The target is an Arf-GAP domain-containing protein from Mesangiospermae.

Target sequence: MKRKVEEDEKNEKIVRNLMKLPSNRRCINCNSQGPQYVCTNFSTFVCATCSGIHREFSHRVKSVSMATFTAEDVAALRECGNEVINHQLPNRQTQLIIF

Starting nanobody, numbered sequentially along the chain: EVQLVESGGGLVQPGGSLRLSCAASGFTFSSYSFGWFRQAPGQEREFVAAVDPNGGIGDYSDSAEGRFTISRDNAKNTVYLQMNSLKPEDTGVYFCARKPLGGRARAYDVWGQGTQVTVSS

A model of the two together, with the target as the first chain:
Amino acid sequence: MKRKVEEDEKNEKIVRNLMKLPSNRRCINCNSQGPQYVCTNFSTFVCATCSGIHREFSHRVKSVSMATFTAEDVAALRECGNEVINHQLPNRQTQLIIF
Amino acid sequence: EVQLVESGGGLVQPGGSLRLSCAASGFTFSSYSFGWFRQAPGQEREFVAAVDPNGGIGDYSDSAEGRFTISRDNAKNTVYLQMNSLKPEDTGVYFCARKPLGGRARAYDVWGQGTQVTVSS
Repeated sequence: MKRKVEEDEKNEKIVRNLMKLPSNRRCINCNSQGPQYVCTNFSTFVCATCSGIHREFSHRVKSVSMATFTAEDVAALRECGNEVINHQLPNRQTQLIIF
Repeated sequence: EVQLVESGGGLVQPGGSLRLSCAASGFTFSSYSFGWFRQAPGQEREFVAAVDPNGGIGDYSDSAEGRFTISRDNAKNTVYLQMNSLKPEDTGVYFCARKPLGGRARAYDVWGQGTQVTVSS
């Protein structure tokens, strides 16, 4: 119980620190400032509007403020994030593919 | 008085559906996020679903994804949980909870008394 809570709090802090990275401060899909959601299918940070679109494609979306993140979620976010996706496909087609 | 009151629980057969309601009073409903939690006998209370002030989906647990839908009606100060394809393992007391402004992801400050859901043939 207490160890599980401490693990979840640790993971939340890691995710919030990752949100401070420049690439993660903008929604990967629409470039709006301050995304507060994670699409775990792509390990990307997205805004509320684009998170809703992701759910329409049956993607898994988690709110940073309301969801818990597993160690697997955190590992994927550390390795990927918006920086990796932008580097691979940095143009308008990247936004279309990522939905 | 700040209050959350759940209703809509009951006995249902496996595969059935229920719609839970959570009536809120005593505060500015539209400013807050809400969650649903559940607790089976002898188990810890577990997260089910969360919704933000604008009706955006915050999360679903793995067991709820695809079967349950959280929603809210700000005009009625009410949060809903539509539960479809119910299974015996969904049996438990379902609680509505309010998330405090600026709180951490798992911090909820106001809880309802719960409504019993029993899934059994």

All structures and binding effects here are model predictions, so experiments might tell a different story.

The first step, A50E, puts an acidic side chain in the binder's CDR2. The starting design, our reference for now, has no reliable pose on the target, so the contacts of its Ala50 are unknown. In which direction does A50E push predicted binding? Downward. The variant has no reliable pose either, leaving it unclear whether size or charge is responsible.

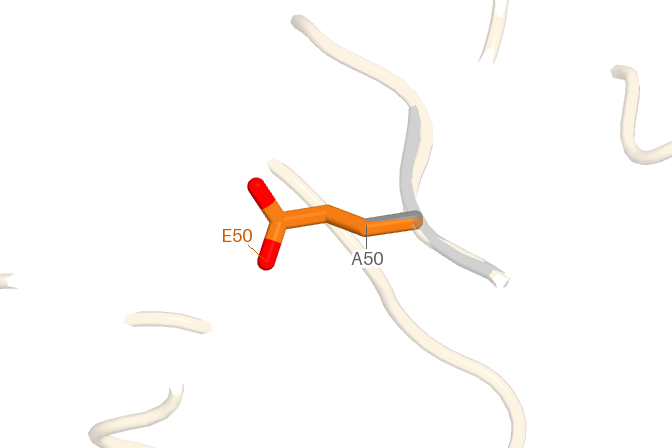
A50E with the old binder laid onto the new pose and no target residue near enough to draw; close-ups show the old side chain in gray, the new one in orange and target residues in blue. Only one of the repeated predictions is pictured each time, with dashes for its possible hydrogen bonds; the discussion ignores those that don't recur across predictions.

Next door, V51I adds one carbon to the binder's Val51, whose partners are also unknown. True or false: relative to the reference, V51I would favor binding. False; predicted binding is about the same. The pose remains uncertain, but the two branched, hydrophobic side chains may simply be interchangeable here. The reference keeps valine.

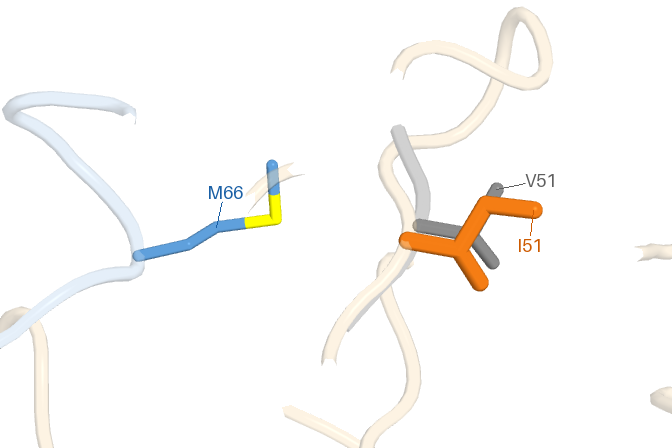
V51I, shown with target Met66.

I57D trades the hydrophobic Ile57 of the binder's CDR2, which has no established contacts, for a short acid. Would one expect this variant to bind less well than the reference? Yes, weaker binding is expected. No trustworthy pose emerges to explain it.

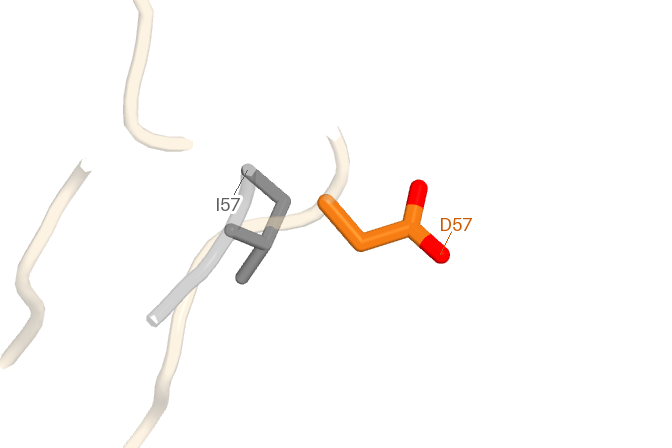
I57D, with the old binder laid onto the new pose and no target residue within drawing range.

I57K gives the same isoleucine's place to a long, positively charged side chain. Which way does predicted binding move? Down, again without a settled pose. Since both charges lose to isoleucine, this position may prefer a nonpolar residue.

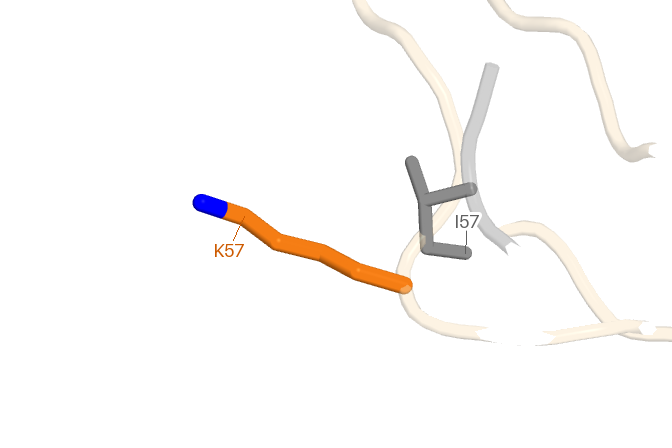
I57K, with the old binder overlaid on the new pose and no target residue close enough to show.

In the binder's CDR3, R106K keeps the positive charge of Arg106, whose contacts cannot be assigned. True or false: this mutation would help binding. False; it is predicted to hurt. Arginine's broad guanidinium group may offer hydrogen bonds or packing that lysine cannot, though the pose is too uncertain to confirm this.

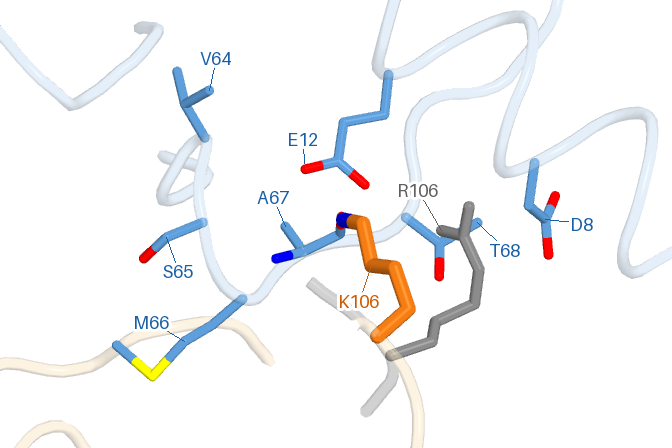
R106K, shown with target residues including Glu12, Met66, Ala67 and Thr68.

D52A removes the carboxylate from Asp52 in the binder's CDR2, another residue without known partners. Should we anticipate weaker binding than the reference offers? Yes, that is the prediction. The acidic group may be useful, but there is no dependable structure to show how.

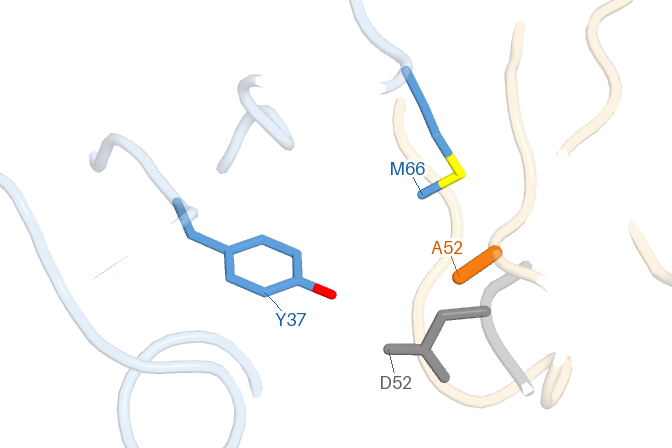
D52A, shown with target Tyr37 and Met66.

D52Y instead replaces that aspartate with a large aromatic ring. Where does this send predicted binding? Downward, with the placement still unresolved. A smaller and a larger replacement both lose, suggesting that aspartate's charge or compact polar shape suits the position.

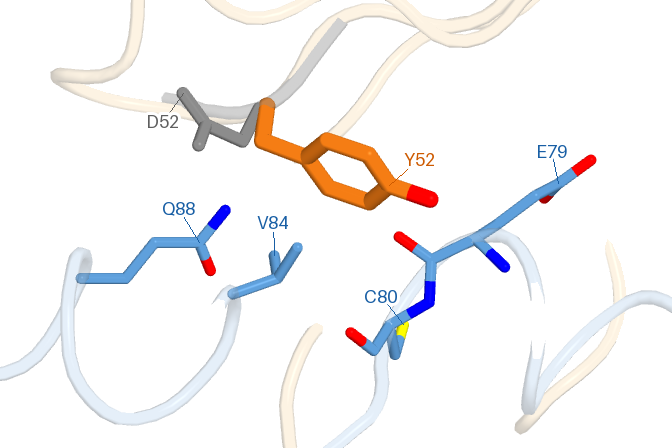
D52Y, with the old binder laid onto the new pose, beside target Glu79, Cys80, Val84 and Gln88.

S33Y puts a tyrosine in the binder's CDR1, replacing a small serine with no assignable contacts. True or false: S33Y would favor binding. True, according to the prediction, and the variant becomes the reference. The complex now has a credible pose, with binder Tyr33 resting against target Ser65 and Met66. The ring probably supplies reach and packing surface that serine lacks, and methionine is a common partner for aromatic rings.

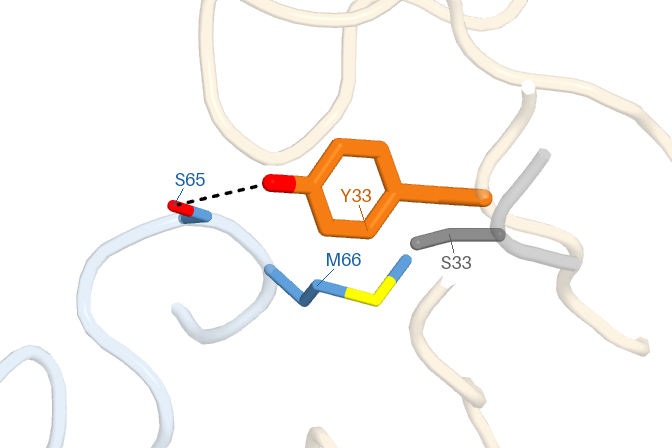
S33Y, shown with target Ser65 and Met66.

R104G removes the side chain of Arg104 in the binder's CDR3, which lies against target Glu9 and forms a salt bridge with it. Would one expect this variant to bind less well than the new reference? Yes, much weaker binding is expected, and the pose becomes unreliable. Losing the side chain's contact with the target helix is a likely cause, and glycine may also loosen the loop.

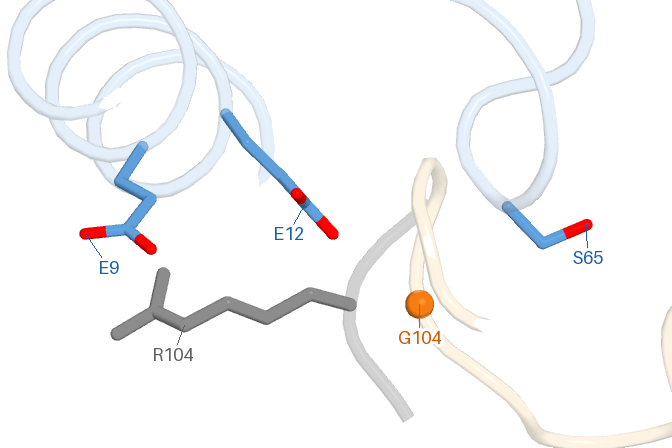
R104G, shown with target Glu9, Glu12 and Ser65.

R104Y exchanges the same arginine, along with its salt bridge to target Glu9, for a neutral aromatic residue. In which direction does it push predicted binding? Upward, so the reference now carries S33Y+R104Y. Binder Tyr104 lies along target Glu9, Glu12 and Lys13, and hydrogen bonds to that lysine. Nearby, contact with target Ala67 passes from the binder's Arg106 to its Ala105. Broader coverage of the helix appears to be worth more than the charge pair.

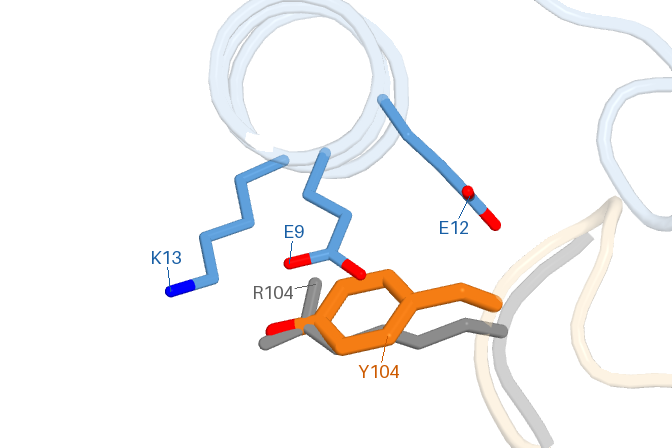
R104Y, shown with target Glu9, Glu12 and Lys13.

Y104K restores a positive charge in place of the binder's ring, which touches target Glu9, Glu12 and Lys13. True or false: lysine would improve on the reference. False; modelled binding falls sharply, and no clear pose survives. Charge alone seems a poor substitute for the ring's flat surface, even beside glutamates.

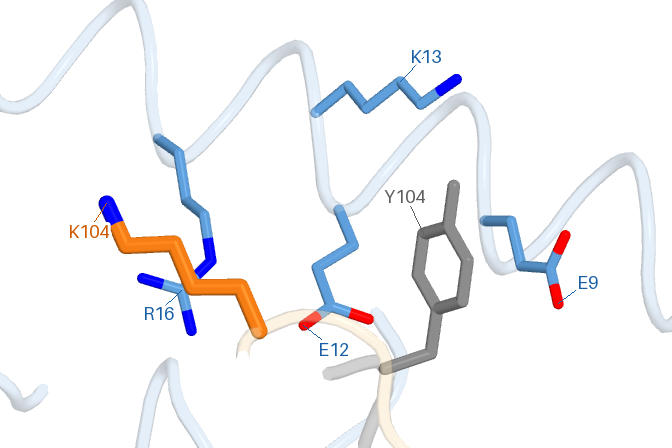
Y104K, with the variant laid onto the earlier design's pose, beside target Glu9, Glu12, Lys13 and Arg16.

Y104Q offers a neutral amide where the binder's tyrosine meets the helix and hydrogen bonds to target Lys13. Is weaker binding to be anticipated? Yes, the prediction is weaker, and the pose is uncertain. Glutamine can form hydrogen bonds too, so the missing ingredient may be aromatic packing.

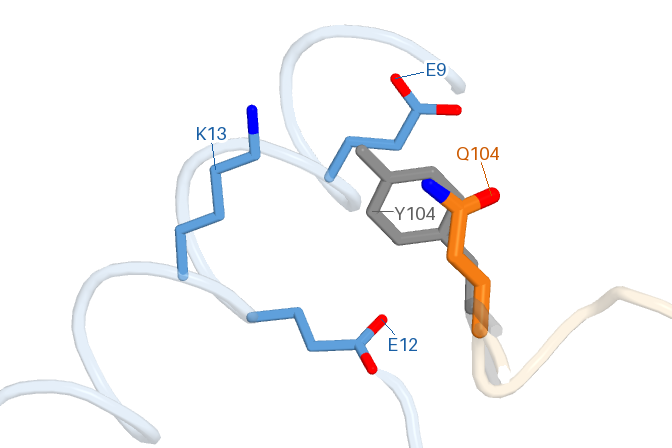
Y104Q, shown with target Glu9, Glu12 and Lys13.

A50V adds two methyl groups to the binder's Ala50, which sits against target Met66 in the current reference. Which way does predicted binding go? Steeply down, and the binder can no longer be placed reliably. Glutamate also lost here, on the starting design, so there may be room for only a small side chain beside the methionine.

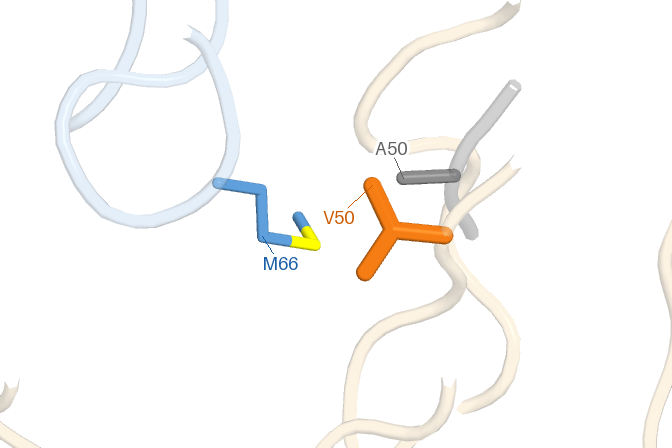
A50V, shown with target Met66.

G103M adds a long hydrophobic side chain at Gly103 in the binder's CDR3, a residue that only grazes target Arg16. True or false: G103M would favor binding. False; it is predicted to weaken binding greatly, leaving no convincing pose. So faint a contact does not explain the loss. Perhaps the loop needs a backbone turn that glycine makes most easily.

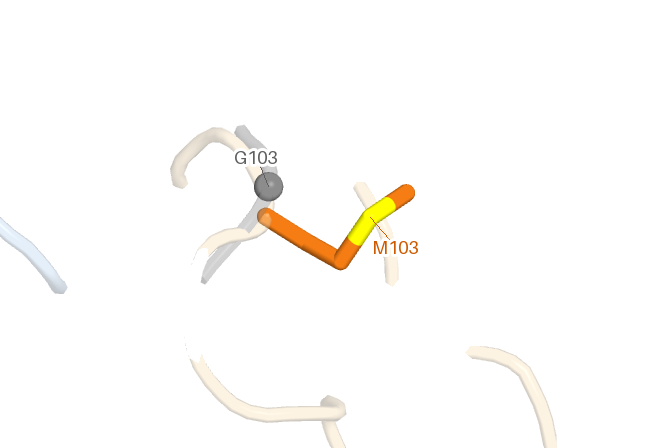
G103M, with no target residue near enough to draw.

Y104T keeps a hydroxyl at binder position 104 but puts it on a short, branched side chain, replacing the ring that spans target Glu9, Glu12 and Lys13. Would one expect poorer binding than the reference? Yes, far poorer binding is expected, with no dependable pose. Threonine is probably too short to cover the same stretch of helix.

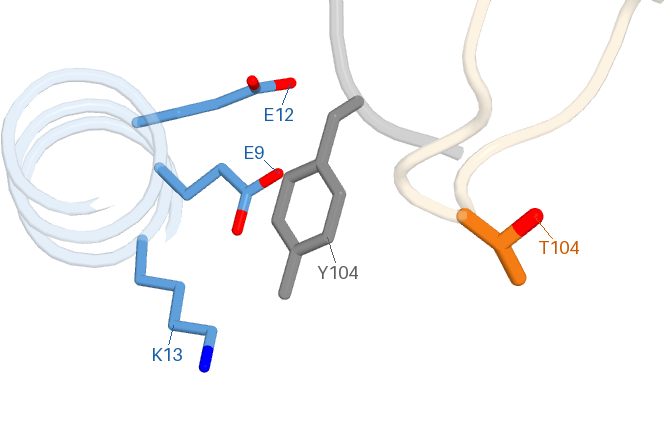
Y104T, with the variant laid onto the earlier design's pose, beside target Glu9, Glu12 and Lys13.

G56N adds a small amide side chain at Gly56 in the binder's CDR2, which just brushes target Tyr37. In which direction does it push predicted binding? Strongly upward, and the mutation is kept. Binder Asn56 makes only glancing contact with target Tyr37, Ala48 and Met66, too little to explain so large a gain. Asparagine tolerates some of the backbone shapes that glycine favors, so it might steady the loop while preserving its turn.

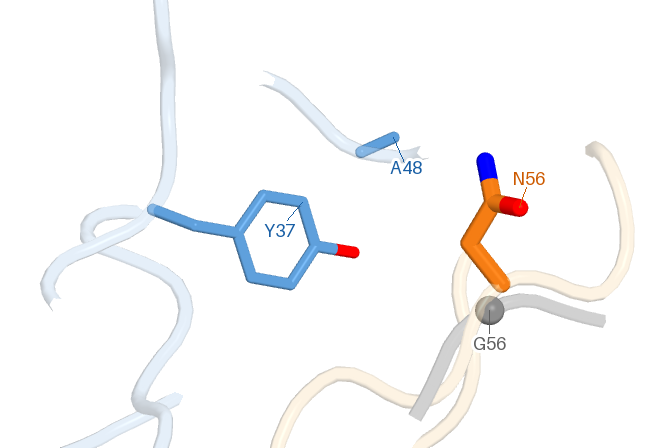
G56N, shown with target Tyr37 and Ala48.

The best design in the series is S33Y+G56N+R104Y. It is predicted to bind far better than the start, and its interface is modelled with moderate confidence.

Final sequence: EVQLVESGGGLVQPGGSLRLSCAASGFTFSSYYFGWFRQAPGQEREFVAAVDPNGNIGDYSDSAEGRFTISRDNAKNTVYLQMNSLKPEDTGVYFCARKPLGGYARAYDVWGQGTQVTVSS

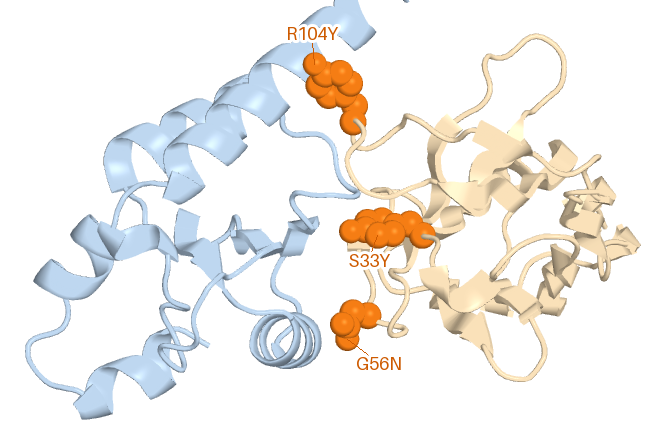
The whole final complex, with the target in pale blue, the binder in pale orange and the side chains that differ from the start as orange spheres.

For this target, the predictions favor a binder that surrounds the loop from Ser65 to Thr68, especially Met66. On the binder, that means tyrosine at 33, a small alanine at 50, aspartate at 52 and arginine at 106, which hydrogen bonds to the backbone of target Met66 and leans on target Thr68. Against the target helix bearing Glu9, Glu12 and Lys13, tyrosine is the best residue tried at binder position 104. Elsewhere in the binder's loops, the predictions prefer asparagine at 56, glycine at 103 and isoleucine at 57, which rests against target Arg55.

The modelled interface also pairs the backbone of binder Gly58 with that of target Ser63. Salt bridges link binder Asp59 and Asp62 to target Arg60, and binder Glu65 to target Arg55, suggesting that acids suit these positions, although no step tests them. In the binder, the predictions argue against extra bulk at 50 or 103, a charge at 57, alanine or tyrosine at 52, lysine at 106, and giving up the ring at 104.